# A nanobody against S23 ribosomal protein

Target, S23 ribosomal protein from the Bacteroidota/Chlorobiota group: MSESKKIGNITFEDLEVYKLTLAFTIKIFDLLNEKQFEREFSFKDQLKRATLSISNNIAEGFERETDKEYIRFLYFSKGSAGEVRNILNILKETNYINEDKWLL

Starting nanobody: EVQLVESGGGVVQPGGSLRLSCAASGSVSRNSVMAWYRQAPGKQRELVALIMQDWVLSSADSVKGRFTISRVNAKDTVYLQMNSLRPEDTALYYCYMFQRRGGLFREYWGQGTLVTVSS

Modelled complex:
């Protein structure tokens, strides 16, 4: 028999999806501190912005009043994750990173 | 009100495979997140894998490459395909769901299904 619990007075920081995407963001920021990216300012900016958008969209969706807007922002977050995955694929194909450990 | 029904647990030899299923019924939202957690004897419950619709957001490092979470949205059913099983995978596996409905967040836990990996 399933157990349900109404969750009152939560913040977006309490959401598991937020925690996971934040942890991923930290890993990406750590990656971008490696020496091969030292002078890749435009690329670092693009990857940082796309990665930040993943958790930013979850946080914004949480703060929206309707369930429909919440869903919409979760899809925006998924889109940003796809953008990041593409950039990471390019980094792998251009030998900036070793494959596989940077998957979300 | 959502009900989660797990199935697929059992006893298997090391190197074997199992497929866990969790069917969610009732008022399931498109925004729902579903996951598998596990709890081994004497250990804290840990996240195994988490999925929103078809987006896999997390898979524990200890199971990467061996376990695959998937979801059939039309049936609100989530699966955990467990390959190359090891004794340390022995645990009670719980289905989990989190969603927002009517402006309120709710979480749901299944009763758990036991997976035992032993010779």

The site has two parts. The target's N-terminal strand, Glu3 to Lys6, pairs with the backbone of the binder's CDR3 and adjoining framework. Nearby target helices present Val17, Leu20, Tyr70, Leu74 and Lys78 to the binder's loops. Numbering runs sequentially along each chain, without an antibody scheme.

All structures and outcomes here are computed, and none rests on a measurement. Each candidate makes one replacement in the baseline, the best design so far.

## CDR3 along the target's strand and Asp67

Problem: What does Arg106Lys in the binder's CDR3 do?

Solution: Computed binding is about the same, and the baseline stays. Arginine rests against target Lys6, whereas the shorter lysine only grazes target Lys5, Lys6 and Ile7. That packing seems to contribute little.

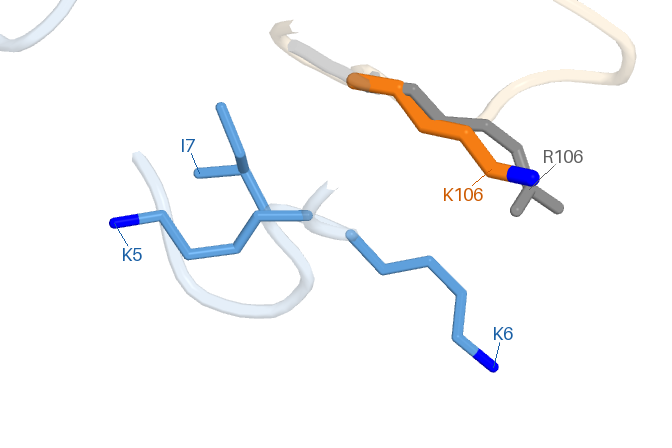
Arg106Lys, with the old side chain in gray, the new in orange, and target Lys5, Lys6 and Ile7 in blue. Here and below, any dashes link polar atoms that lie close in one sampled model; the text follows the consensus of the predictions, so the two can differ.

Problem: How does Gly102Tyr in CDR3 fare?

Solution: Predicted binding hardly moves, so glycine remains. Both residues hydrogen-bond to target Asp67 through their backbone, and the added ring finds no new partner.

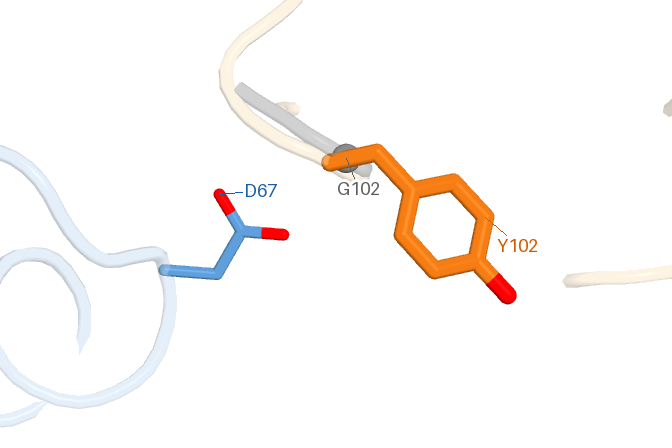
Gly102Tyr beside target Asp67.

Problem: What follows from shortening a CDR3 acid with Glu107Asp?

Solution: The candidate is predicted to bind more weakly and is dropped. Either residue pairs its backbone with that of target Lys5 and lies against target Ile7, and binder Phe98 gains contact with target Ile10. These contacts do not explain the loss.

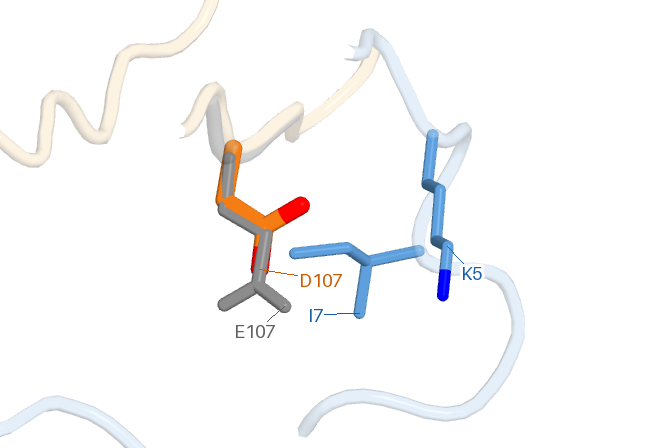
Glu107Asp with target Lys5 and Ile7.

Problem: What happens with Phe105Pro in CDR3?

Solution: Computed binding stays roughly level, and Phe105 is retained. Phenylalanine makes a backbone hydrogen bond with target Ile7 and nestles among target Ile10, Leu15, Phe62 and Tyr70. Proline, which has no backbone NH, keeps only the Ile10 contact. A new hydrogen bond from binder Tyr37 to target Glu16 may compensate in part.

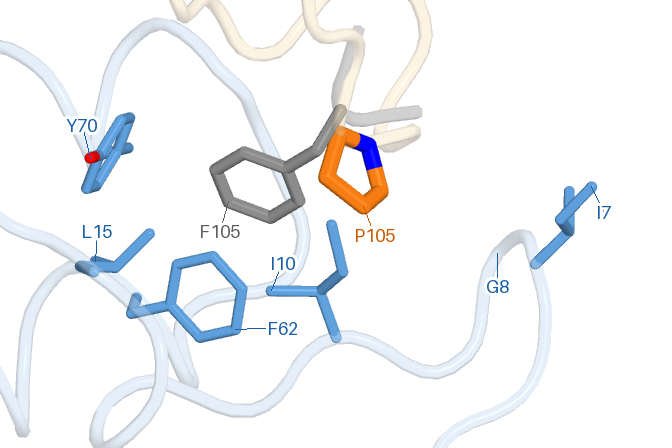
Phe105Pro among target Ile7, Ile10, Leu15, Phe62 and Tyr70.

## CDR2 and CDR1 on the helical face

Problem: How does Trp55Lys in CDR2 affect the design?

Solution: Computed binding goes down sharply, so tryptophan stays. Its rings cover target Ser77, Lys78 and Ala81, while the lysine candidate cannot be placed reliably. A flexible cation is probably a poor substitute for a broad ring, especially beside the target's positive Lys78.

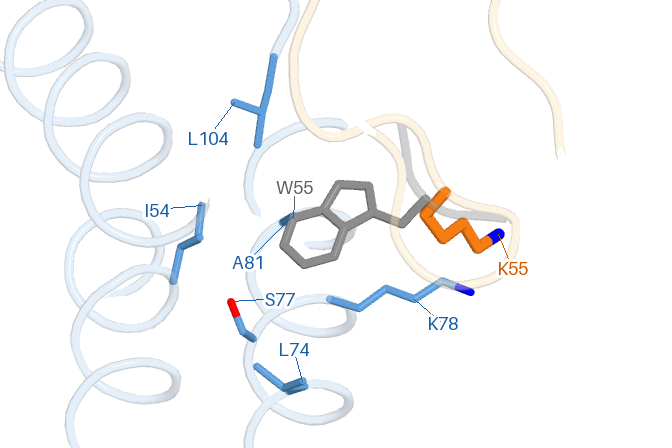
Trp55Lys laid onto the baseline's pose, near target Ser77, Lys78 and Ala81.

Problem: What comes of Asn31Lys in CDR1?

Solution: This candidate is predicted to bind far more weakly and is discarded. Asparagine fits against target Tyr70 and Ile71; with lysine, the arrangement of the complex is uncertain. The spot may lack room for a long, charged side chain.

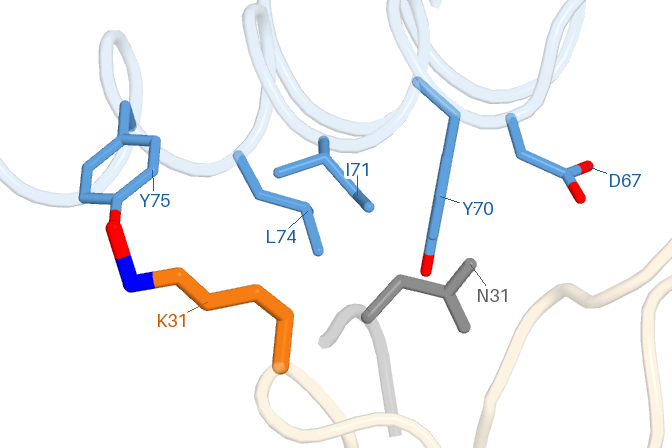
Asn31Lys near target Tyr70, Ile71 and Leu74.

Problem: How does the neighbouring CDR1 replacement Arg30Trp compare with the baseline?

Solution: Computed binding goes down, and arginine is kept. Arg30 only brushes target Ile71 and Tyr75, whereas tryptophan settles onto Ile71. Binder Tyr37 also gains a hydrogen bond to target Glu16, and binder Leu50 meets target Val17. However, binder Leu57 and Ser58 lose their respective contacts with target Val17 and Leu20, and binder Gln111 loses its hydrogen bond to the backbone of target Met1. The bulky ring may shift the binder enough to outweigh the gains.

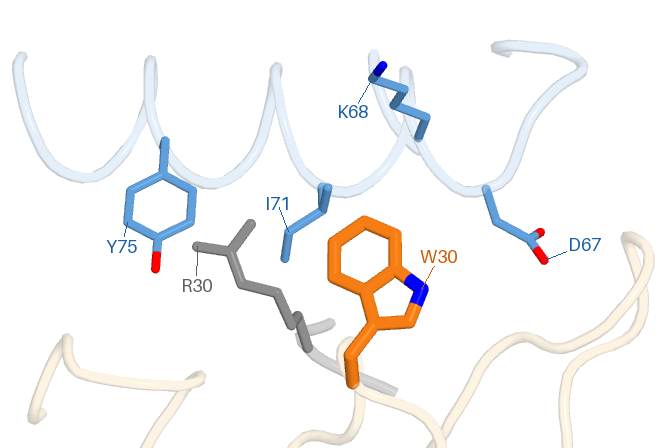
Arg30Trp with target Asp67, Lys68, Ile71 and Tyr75.

## CDR3 at the target loop leading to Asp67

Problem: What is the effect of Gly102His in CDR3?

Solution: The candidate is predicted to bind about as tightly as the baseline, which stands. Histidine, like tyrosine, preserves glycine's backbone hydrogen bond to target Asp67, suggesting that the main chain does the work here.

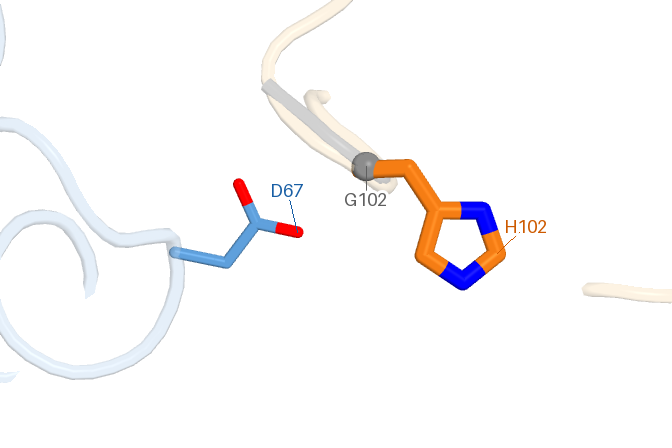
Gly102His next to target Asp67.

Problem: How does the design respond to Arg100His in CDR3?

Solution: Computed binding goes down steeply, and the replacement is rejected. Arginine hydrogen-bonds to the backbone of target Phe62, Arg64 and Glu65, forms a salt bridge with target Asp67 and leans on target Tyr70. Histidine yields no dependable complex. Shorter and mostly neutral, it presumably cannot span this network.

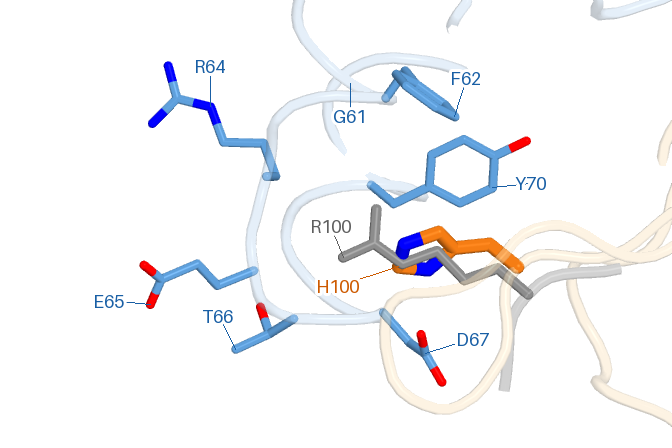
Arg100His with target Phe62, Arg64, Glu65, Asp67 and Tyr70.

## CDR2 over target Leu74, Val17 and Lys78

Problem: What does Met52Gly do in CDR2?

Solution: The design is predicted to bind much more weakly, so the baseline is unchanged. Methionine lies against target Leu74, and the glycine candidate has no clearly defined position on the target. Removing the side chain likely leaves a hydrophobic gap and may loosen the loop.

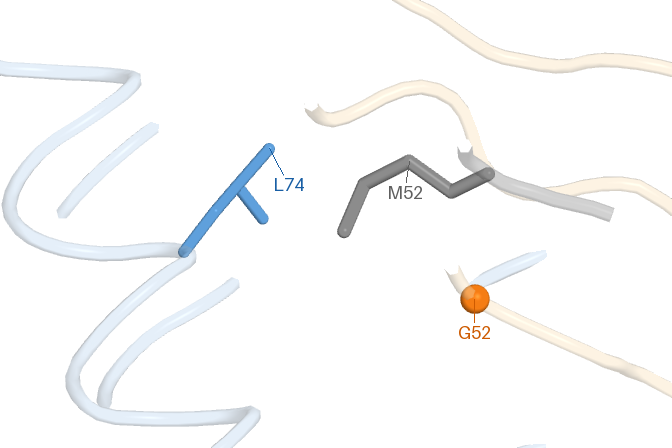
Met52Gly opposite target Leu74.

Problem: What results from Leu57Glu, also in CDR2?

Solution: Computed binding goes down by a wide margin, and leucine remains. It makes a nonpolar contact with target Val17, while the model with glutamate is too uncertain to read. Burying a charge against valine would plausibly be costly.

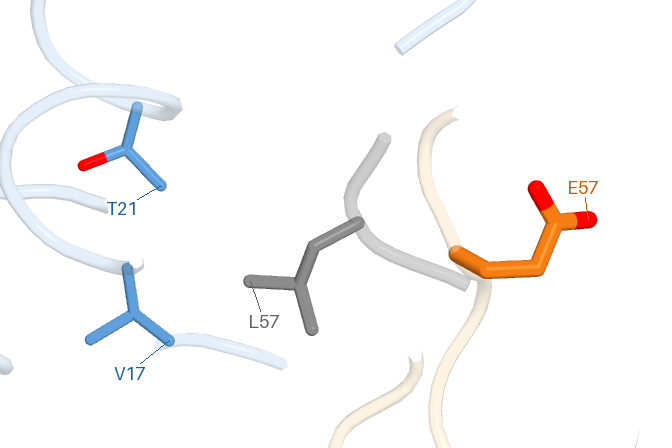
Leu57Glu laid onto the baseline's pose, beside target Val17 and Thr21.

Problem: What is the effect of Trp55Phe in CDR2?

Solution: The candidate is predicted to bind far more weakly, and the baseline keeps tryptophan. Its two rings spread over target Ser77, Lys78 and Ala81, whereas the phenylalanine candidate finds no settled orientation. Since both lysine and phenylalanine fall short, the site seems to need tryptophan's size and shape, beyond mere aromatic character.

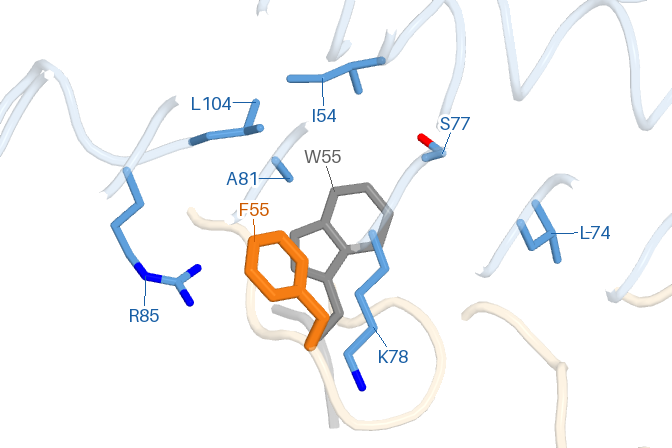
Trp55Phe near target Ile54, Ser77, Lys78 and Ala81.

## The CDRs around target Leu15, Tyr70 and Tyr75

Problem: How does Phe98Tyr in CDR3 fare?

Solution: The candidate is predicted to bind more tightly and becomes the baseline. Phenylalanine contacts target Ile7 and Leu15. Tyrosine keeps Leu15, adds target Glu16 and hydrogen-bonds to the backbone of target Val17, while binder Phe105 now presses on target Ile7. The hydroxyl appears to add a polar link while the ring still supplies packing.

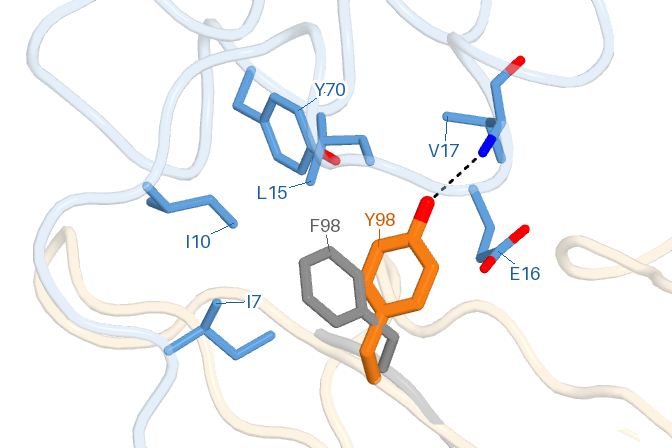
Phe98Tyr among target Ile7, Leu15, Glu16 and Val17.

Problem: With Tyr98 in place, what does Arg30Met in CDR1 do?

Solution: Computed binding is essentially unchanged, and arginine stays. Both side chains merely skim target Ile71. The charge seems dispensable, and a flexible chain appears easier to accommodate here than tryptophan.

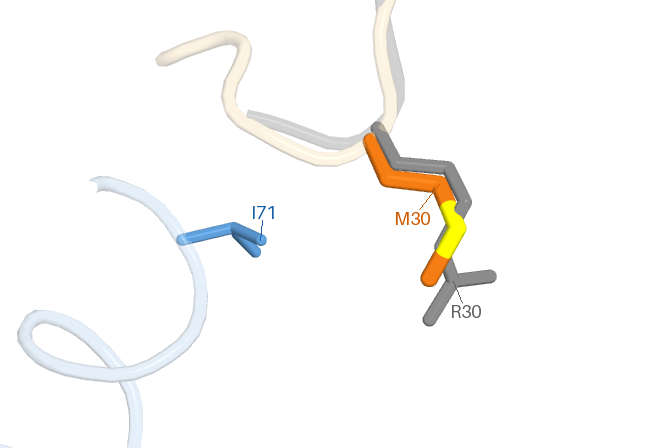
Arg30Met beside target Ile71.

Problem: What happens with Met52Phe in CDR2?

Solution: Computed binding goes up, and Phe52 joins Tyr98 in the baseline. Methionine by now touches target Leu74 and Tyr75, as does phenylalanine. Elsewhere, binder Arg30 gains a hydrogen bond to target Tyr75, while binder Tyr98 loses its bond to target Val17. Taken with the glycine result, this suggests that the patch rewards hydrophobic bulk and that a rigid ring fills it better.

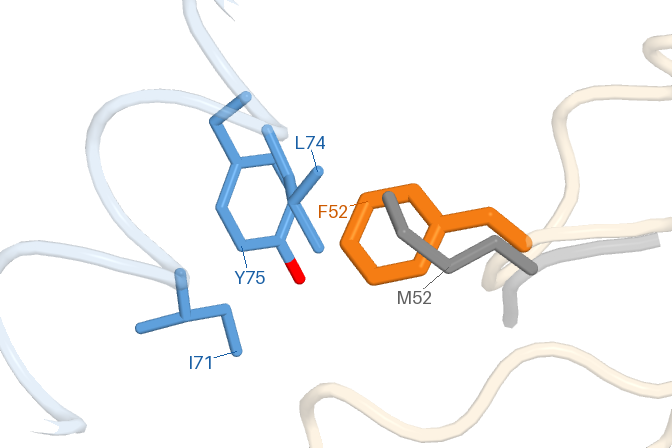
Met52Phe with target Ile71, Leu74 and Tyr75.

Problem: On this baseline, what follows from Arg100Ser in CDR3?

Solution: The candidate is predicted to bind far more weakly and is set aside. Arginine still engages the target's loop backbone, Asp67 and Tyr70, whereas serine gives no trustworthy placement. As with histidine, the likely cause is the loss of arginine's reach, charge and hydrogen-bond donors.

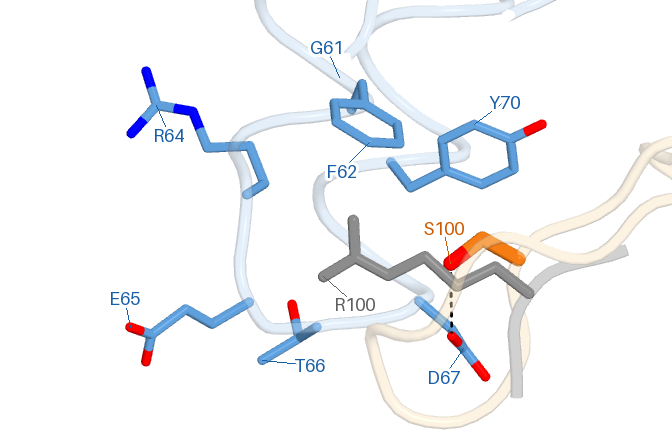
Arg100Ser with target Phe62, Arg64, Glu65, Asp67 and Tyr70.

## The whole interface

The best design carries Met52Phe and Phe98Tyr and is predicted to bind far more tightly than the starting nanobody, with a confidently modelled interface.

Final sequence: EVQLVESGGGVVQPGGSLRLSCAASGSVSRNSVMAWYRQAPGKQRELVALIFQDWVLSSADSVKGRFTISRVNAKDTVYLQMNSLRPEDTALYYCYMYQRRGGLFREYWGQGTLVTVSS

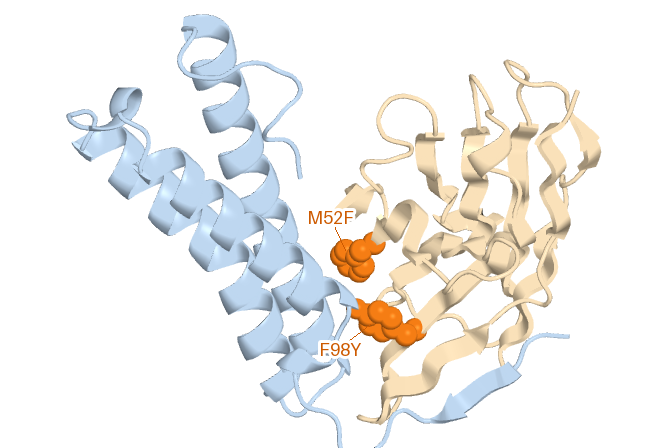
The final complex, with the target in pale blue, the binder in pale orange, and binder Phe52 and Tyr98 as orange spheres.

The predictions favor a binder that pairs its backbone with the target's N-terminal strand and anchors specific side chains beside it. Binder position 100 calls for arginine's long, positive side chain at target Asp67 and the preceding loop. In CDR2, the preferences are phenylalanine at 52 against target Leu74 and Tyr75, tryptophan at 55 over target Ser77, Lys78 and Ala81, and nonpolar leucine at 57 on target Val17. Elsewhere in the binder, tyrosine is favored over phenylalanine at 98, compact asparagine over lysine at 31, and glutamate over aspartate at 107.

Binder positions 102, 105 and 106 tolerate the replacements tried, without predicted gain. The models argue against shrinking the side chains at 52, 55 or 100, placing lysine at 31 or 55 or glutamate at 57, and putting tryptophan at 30.